The target is large ribosomal subunit protein bL9 from Ignavibacteriota.

Target sequence: MKIILKQDFENLGNAGDIKEVKDGYARNFLIPRGIALPATASNVKHFEDIRKQQTRKIQRETEKAKKTLDQLEKVKIEIKAKVGEEDKLFGSVTSQMIYDKLVELGFEGIDKKKIILHEHIKTVGEHPVEIKLYTGVVAKLMVSVKSELEPELVTEAQEEEKSDVNKAE

Starting minibinder sequence: SIRAMIRATKALLETTEEQQLALQKEQRDFIDEMEAIEDELSEEDKILAEEMNKIFDAEDAILEKQINILTEVLYRLSKKAAQ

Modelled complex:
């Protein structure tokens, strides 16, 4: 008797597989427990239609995600932060800050919750960040953290220039 | 003293950042789990999952605000100590 598995079943197959089994096994165990359906022409067609619809959806979403991935991997994000001694930040770069920069660059469809940041970024320099765009589609991009204080060095010179001429060397 | 306030603020900031990272990891794990079984979820289950994500988002927003405030406080205290 041919059956369609409704769920993964160890030793027999995966959900959606059509298998031939002994009639008693199908009628007395698999079908009554909802593990399988009879592989009638109607059931087979209905299940194939459902699988085709799901496959088309997955393909569309995967292709959209891959286009976004191609765009993202060409982008370098720059975040300016307040920096203390030894190139350490006073706070950190959070996933929210990375998300805000992505939105500013036109990537509004990215889910902040899928920005994978195992530790907040606490130093200047370049830091790799991963973004899960879809199942099996992960973008890797570089976040460049720079000191906000380059204008502060200019500002310090300006403040001292008000009281001292030519402090900078 | 200002140095004592800097140490306390820095310790609280570090604790808050750790809390946010842990919350974000739990949310990512929750989302990944729900996506893995999406075909098995009823409409009521999907609604509950959305509500759980709203709770995670609200807690994350509170922690983000706290981090921003503590970072500003730490910065201002550090500048004052350098004067």
């Amino acid at each position: 008797m041919k059956i369609i598995l409704k769920q993964d079943f160890e030793n027999l197959g995966n959900a959606g597989d059509i298998k031939e089994v002994k009639d008693g096994y199908a009628r007395n165990f698999l079908i009554p427990r909802g593990i399988a359906l009879p592989a009638t022409a109607s059931n087979v067609k209905h299940f194939e239609d459902i699988r085709k619809q799901q496959t088309r959806k997955i393909q569309r979403e995967t292709e959209k995600a891959k286009k976004t991935l191609d765009q993202l991997e060409k982008v370098k994000i720059e975040i300016k932060a307040k920096v203390g001694e030894e190139d350490k930040l006073f706070g950190s770069v959070t996933s929210q800050m990375i998300y805000d920069k992505l939105v500013e660059l036109g990537f509004e469809g990215i889910d902040k919750k899928k920005i994978i940041l195992h530790e907040h970024i606490k130093t200047v320099g370049e830091h790799p960040v991963e973004i899960k765009l879809y199942t099996g589609v992960v973008a890797k991009l570089m976040v460049s953290v720079k000191s906000e204080l380059e204008p502060e060095l200019v500002t310090e010179a300006q403040e001292e220039e008000k009281s001292d001429v030519n402090k900078a060397e | 003293s200002i140095r004592a306030m800097i140490r306390a603020t820095k310790a609280l900031l570090e604790t808050t950042e750790e809390q946010q990272l842990a919350l974000q990891k739990e949310q990512r794990d929750f989302i990944d789990e729900m996506e893995a079984i999406e075909d098995e979820l009823s409409e009521e289950d999907k609604i509950l999952a959305e509500e759980m994500n709203k709770i995670f988002d609200a807690e994350d927003a509170i922690l983000e605000k706290q981090i921003n405030i503590l970072t500003e406080v730490l910065y201002r205290l550090s500048k004052k100590a350098a004067q």

All structures, and all gains, losses and neutral effects, are computed rather than measured.

The first candidate carries the binder mutations Gln24Lys + Ala81Leu. Gln24, on helix 1, hydrogen-bonds to target Ser95, while Ala81, on helix 2, has no lasting contact. Set against the target, the variant shows a large predicted loss in affinity, so the starting design remains the incumbent. No reliable binding pose emerges; lysine may be a poor substitute in the hydrogen bond.

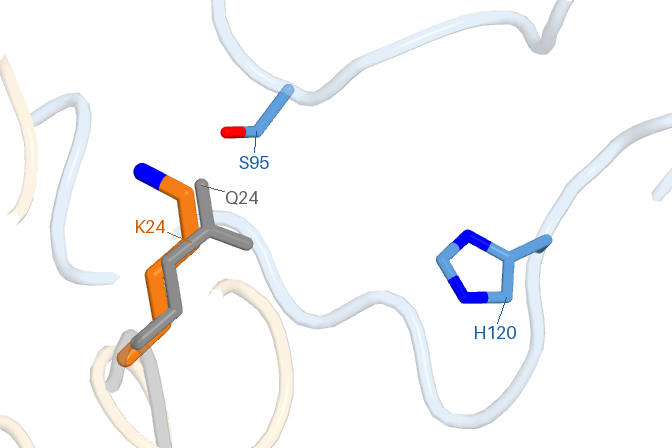
Gln24Lys beside target Ser95 and His120, with the old side chain gray, the new one orange and target residues blue. Here and below, any dashes link polar atoms that lie close in one sampled model; the discussion ignores those that don't recur across predictions.

Leu21Ile + Asp32Val + Glu35Phe alters a leucine resting on target His120 and two acids paired with target Lys114, with Asp32 also reaching target Lys132. The computed verdict is detrimental. The binder's placement becomes uncertain, plausibly because hydrophobic side chains cannot replace salt bridges.

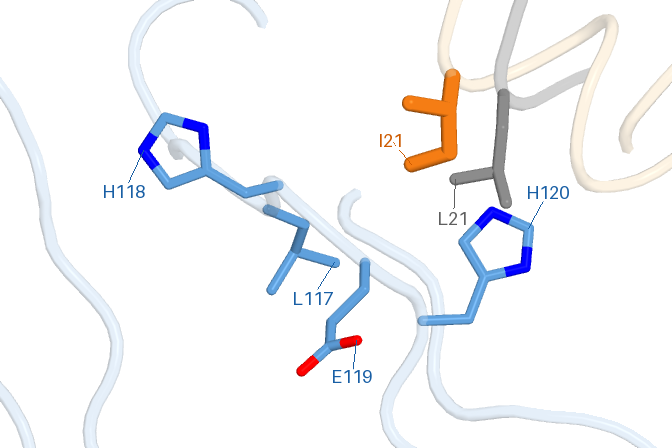
Leu21Ile beside target Leu117, His118, Glu119 and His120.

Next comes Arg28Val + Asp39Ser + Tyr75Gln. Arg28 lies against target Ile116, Asp39 grazes target Gln54, and Tyr75 covers target Lys82 and Phe90. These mutations are expected to lower affinity sharply. The complex is poorly defined, and losing the aromatic ring is one possible cause.

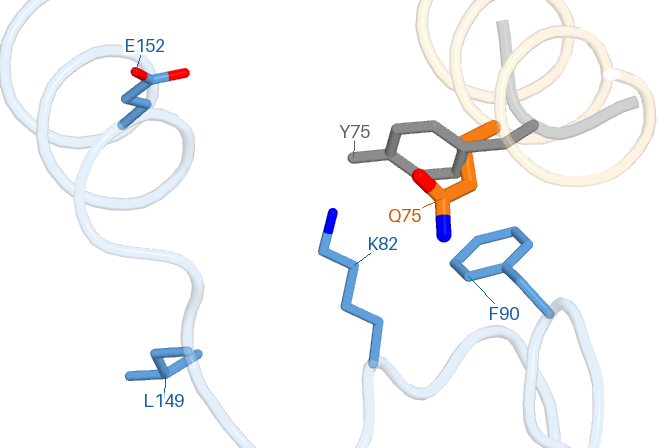
Tyr75Gln beside target Lys82 and Phe90.

Gln24Leu + Glu64His + Ser78Leu replaces the partner of target Ser95, a glutamate that hydrogen-bonds to target Thr94 and touches target Gln96, and a serine against target Phe90. Modeling suggests that the binder loses much of its affinity. No convincing pose remains, perhaps because polar contacts on both helices are disturbed together.

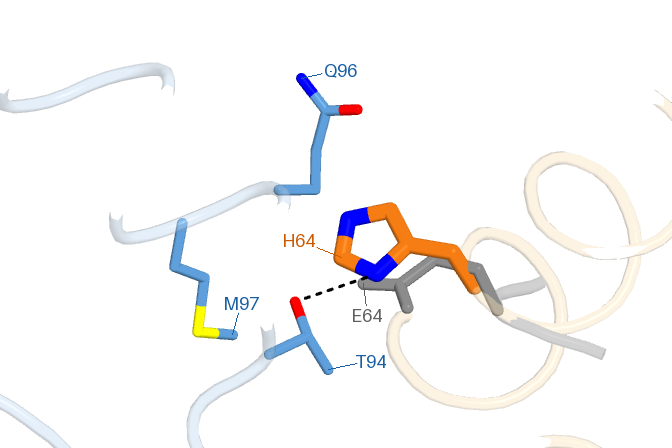
Glu64His beside target Thr94, Gln96 and Met97.

In Leu21His + Ile31Trp + Glu38Asp, the original residues meet target His120, Lys113 and, faintly, Lys57, respectively. Predicted affinity is compromised. The new contacts cannot be assigned, though tryptophan may be too bulky for isoleucine's place.

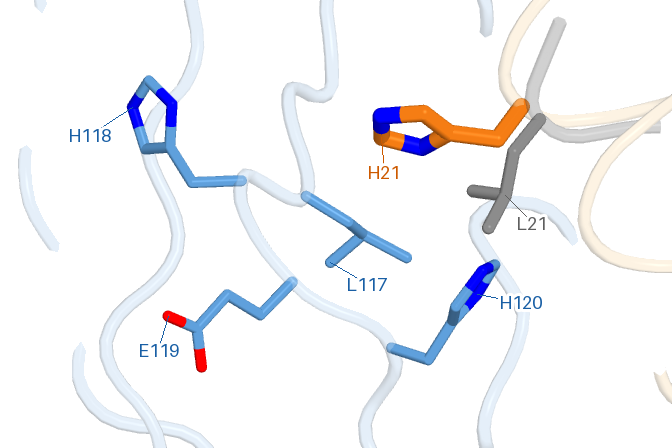
Leu21His beside target Leu117, His118, Glu119 and His120.

Asp32Glu + Ser78Thr lengthens the acid bridging target Lys114 and Lys132 and adds a methyl group beside target Phe90. The prediction is essentially no change in affinity, and the incumbent stays. Glu32 only brushes target Lys132, while Thr78 keeps the ring contact. The Asp32 salt bridges therefore seem dispensable here.

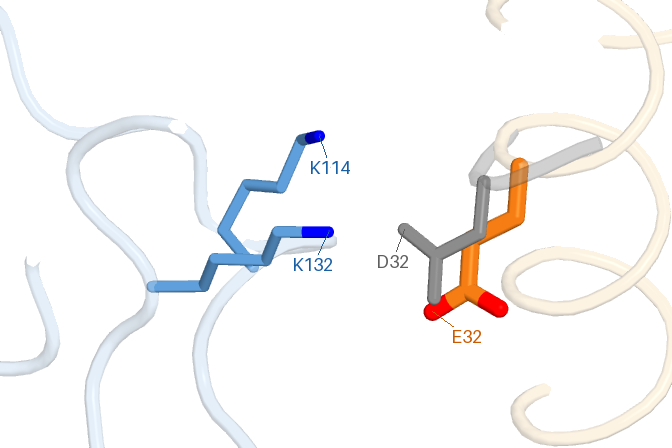
Asp32Glu beside target Lys114 and Lys132.

Consider Glu17Ser + Ile31Leu + Ile67Leu + Tyr75Arg. Glu17 hydrogen-bonds to target Ser92, touches target His120 and pairs with target Lys122. Ile31 meets target Lys113, Ile67 has no regular partner, and Tyr75 rests on target Lys82 and Phe90. The modeled verdict is strongly detrimental. No pose is trustworthy; serine may be too short for Glu17's role, and arginine may repel target Lys82.

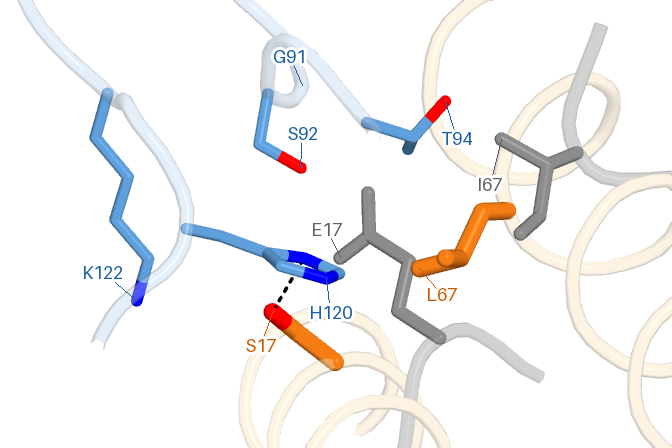
Glu17Ser + Ile67Leu beside target Gly91, Ser92, Thr94, His120 and Lys122.

Glu14Gln + Glu35Asp + Asp60Ala + Glu64Ile changes only acids. Glu14 skims target Lys122, Glu35 and Asp60 pair with target Lys114 and Lys112, respectively, and Glu64 bonds to target Thr94. The set is expected to reduce affinity greatly. The binder finds no clear placement, possibly because it offers less negative charge to a lysine-rich surface.

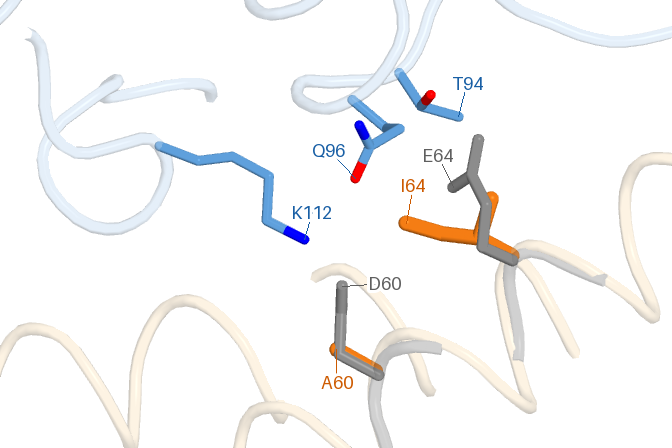
Glu64Ile + Asp60Ala, overlaid on the incumbent's pose, beside target Thr94, Gln96 and Lys112.

Glu18Asp + Leu21Met + Glu64Asn changes an unengaged glutamate, the leucine on target His120 and the partner of target Thr94 and Gln96. Modeling suggests that the binder gains affinity, and this candidate becomes the incumbent. Asp18 hydrogen-bonds to target His120, and flexible Met21 spreads across target Leu117, Glu119 and His120. These additions probably outweigh the costs: Asn64 hardly reaches the old partners, and binder Glu17 leaves target His120.

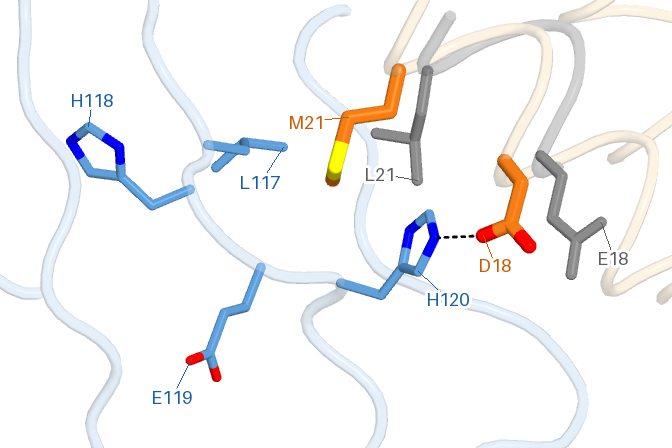
Leu21Met + Glu18Asp beside target Leu117, His118, Glu119 and His120.

In Gln27Glu + Arg28Gln, both original residues lean on target Lys113, and Arg28 also on target Ile116. The variant shows a large computed loss in affinity. Glu27 gains a salt bridge to target Lys113 and Gln28 bonds to the backbone of target Lys113 and Ile115, but position 28 gives up target Ile116 and binder Met21 loses target Leu117. New polar contacts apparently fail to repay the lost hydrophobic packing.

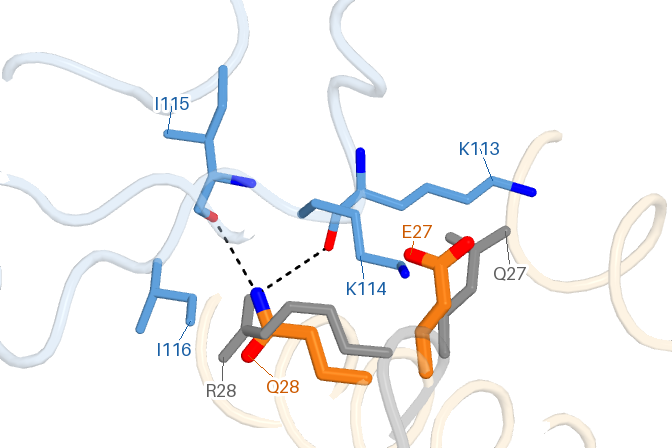
Arg28Gln + Gln27Glu beside target Lys113, Lys114, Ile115 and Ile116.

Met21Leu + Asn64Gln + Thr71Ala + Tyr75Phe alters the methionine spanning target Leu117, Glu119 and His120, the asparagine near target Thr94, and two residues on target Phe90. The predicted verdict is detrimental. Leu21 misses target Leu117, Gln64 stays marginal, and Ala71 scarcely meets target Phe90 and Gly91, although Phe75 preserves tyrosine's contacts. Binder Glu17 regains target His120, but Gln24 and Asp60 lose their bonds to target Ser95 and Lys112. Thinner packing and these lost bonds may share the blame.

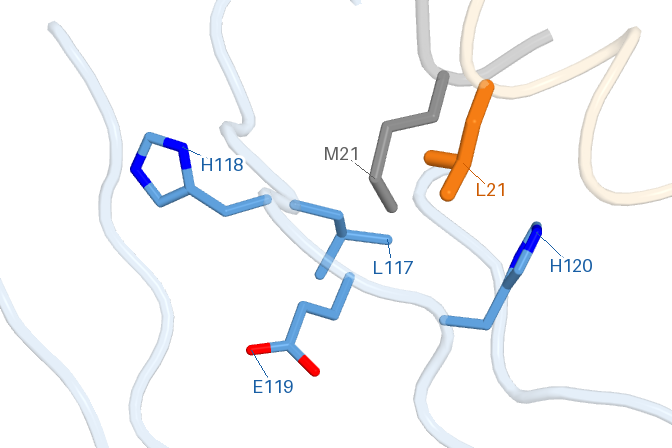
Met21Leu beside target Leu117, His118, Glu119 and His120.

Arg28Leu + Leu74Arg replaces the arginine on target Lys113 and Ile116 and a leucine on target Phe90. The pair is expected to raise affinity and is carried forward. Leu28 nestles against target Lys114 and Ile116, while Arg74 both contacts target Phe90 and hydrogen-bonds to its backbone. Binder Asn64 also engages target Thr94 and Gln96. Leucine plausibly suits the nonpolar patch, and arginine offers a packing stem with a polar tip, but neither effect is isolated.

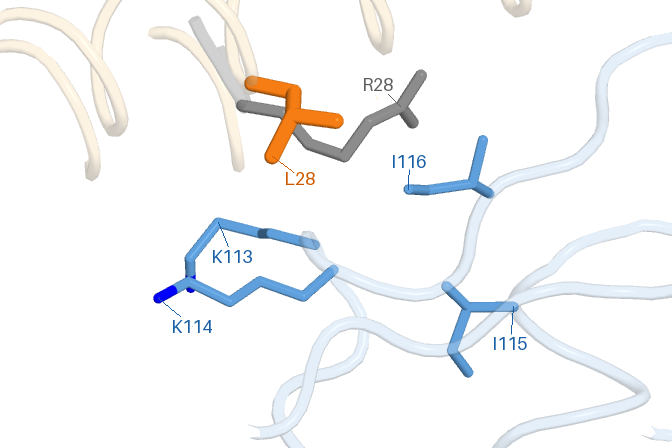
Arg28Leu beside target Lys113, Lys114, Ile115 and Ile116.

In Gln27Glu + Asp32Glu + Leu48Lys + Ser78Thr, Gln27 touches target Lys113, Asp32 pairs with target Lys132, Leu48 has no steady partner, and Ser78 meets target Phe90. Predicted affinity is improved, giving a new incumbent. Glu27 adds a salt bridge to target Lys113, Glu32 and Thr78 keep their predecessors' contacts, Lys48 stays free, and binder Asn64 loses its recent gains. The new bridge is a plausible contributor, which would point to Arg28Gln as the liability in the earlier pairing with Gln27Glu.

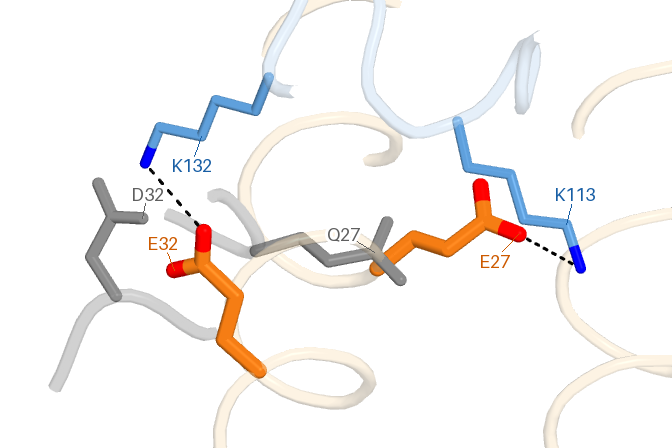
Gln27Glu + Asp32Glu beside target Lys113 and Lys132.

Ile2Leu + Gln24Lys + Leu28Phe changes a noncontacting isoleucine, the partner of target Ser95, and the leucine on target Lys114 and Ile116. Modeling suggests that the binder loses affinity. Phe28 keeps both neighbors and binder Glu32 gains a bridge to target Lys114, but Lys24 forfeits the hydrogen bond. Binder Met21 and Asp60 also lose target Leu117 and Lys112, hinting that the larger side chains disturb the wider fit.

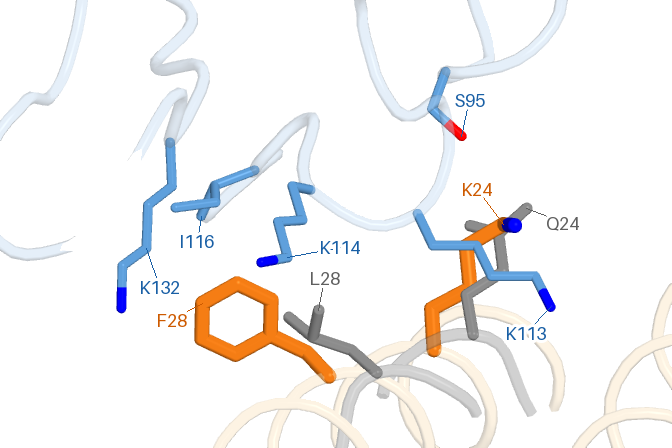
Leu28Phe + Gln24Lys beside target Ser95, Lys113, Lys114, Ile116 and Lys132.

Glu17His + Glu27Asp + Asn64Gln alters the acid holding target Ser92 and Lys122, the acid on target Lys113, and the amide near target Thr94. The result is a large predicted loss in affinity. His17 bonds to target Ser92 and touches target His120, but lacks glutamate's backbone bond and salt bridge. Asp27 keeps its bridge and Gln64 remains peripheral. The pose shifts, with binder Glu14 taking over target Lys122 and Met21 leaving target Leu117, suggesting that Glu17 helps position the helix.

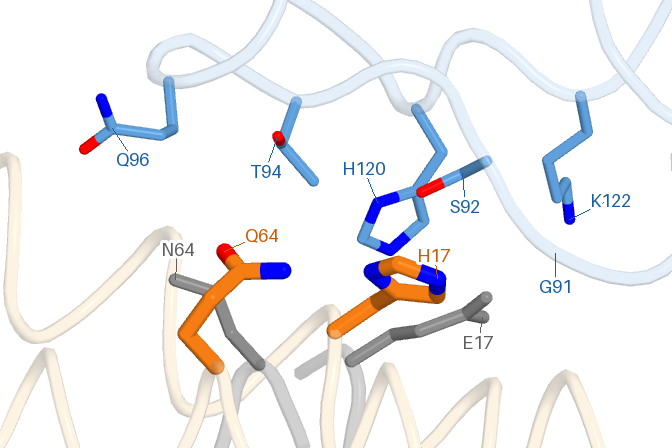
Glu17His + Asn64Gln beside target Ser92, Thr94, Gln96, His120 and Lys122.

Gln24Lys + Leu28Phe + Glu72Asp revisits the contacts with target Ser95, Lys114 and Ile116 and shortens the acid paired with target Lys82. The computed verdict is detrimental. The contact changes seen earlier with Lys24 and Phe28 recur, implicating that shared pair, and Asp72 seems too short to reach the lysine.

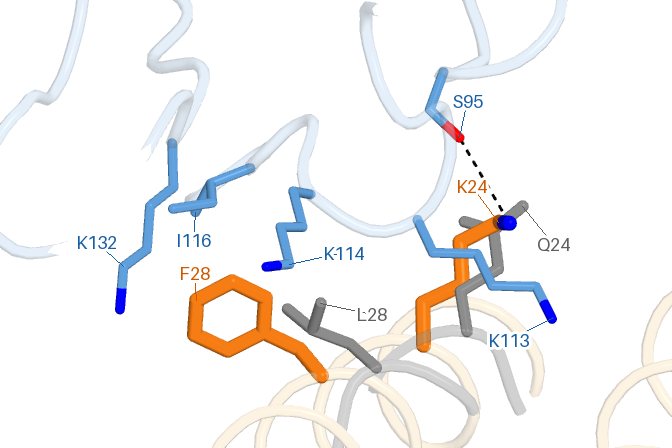
Leu28Phe + Gln24Lys beside target Ser95, Lys113, Lys114, Ile116 and Lys132.

Glu17Tyr + Asp18Ser + Asp57Gly + Gln83Arg replaces the acid holding target Ser92 and Lys122, those holding target His120 and Lys113, and a free terminal glutamine. It is expected to lower affinity severely. No dependable complex forms in the model; lost charge pairing and a helix-weakening glycine are both possible causes.

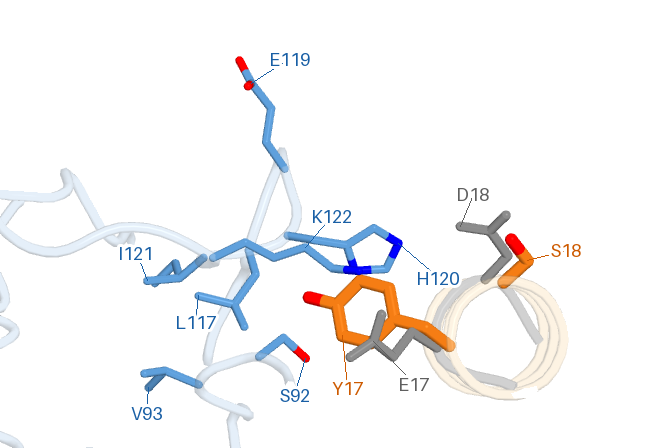
Glu17Tyr + Asp18Ser, overlaid on the incumbent's pose, beside target Ser92, His120 and Lys122.

Ile31Val + Ala81Leu trims the residue against target Lys113 and enlarges one with no stable contact. Modeling suggests that the binder retains about the same affinity, and the incumbent stands. Val31 only grazes target Lys113 and Lys114, and Leu81 remains unengaged, so close packing at position 31 appears to matter little.

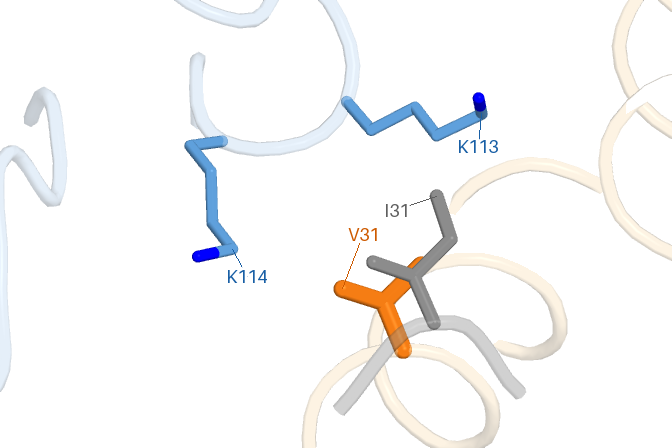
Ile31Val beside target Lys113 and Lys114.

The best design overall carries Glu18Asp + Leu21Met + Gln27Glu + Arg28Leu + Asp32Glu + Leu48Lys + Glu64Asn + Leu74Arg + Ser78Thr. It is predicted to be far better than the start, with a confidently modeled interface.

Final sequence: SIRAMIRATKALLETTEDQQMALQKEELDFIEEMEAIEDELSEEDKIKAEEMNKIFDAEDAILNKQINILTEVRYRLTKKAAQ

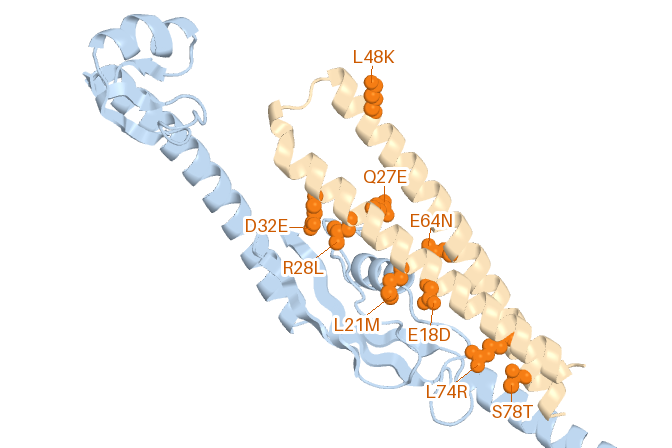
The final complex, with the target pale blue, the binder pale orange and side chains that differ from the start as orange spheres.

The predictions favor a binder that meets this target's lysines with acids: Glu17 for target Lys122, Glu27 and Asp57 for target Lys113, Glu35 for target Lys114, Glu32 for target Lys132, Asp60 for target Lys112 and Glu72 for target Lys82. Binder Glu17, Asp18 and Gln24 add hydrogen bonds to target Ser92, His120 and Ser95, respectively. Packing on helix 1 comes from a long, flexible Met21 reaching target Leu117 and an aliphatic Leu28 on target Ile116. On helix 2, Thr71, Arg74, aromatic Tyr75 and Thr78 gather around target Phe90.

Conservative changes at binder positions 31, 32 and 78 appear tolerated. The predictions disfavor candidates that replace Glu17 or Gln24, strip several interface acids, put glutamine, valine or phenylalanine at 28, shrink Thr71 or remove the ring at 75. Because every mutation comes in combination with others, each of these preferences remains an inference.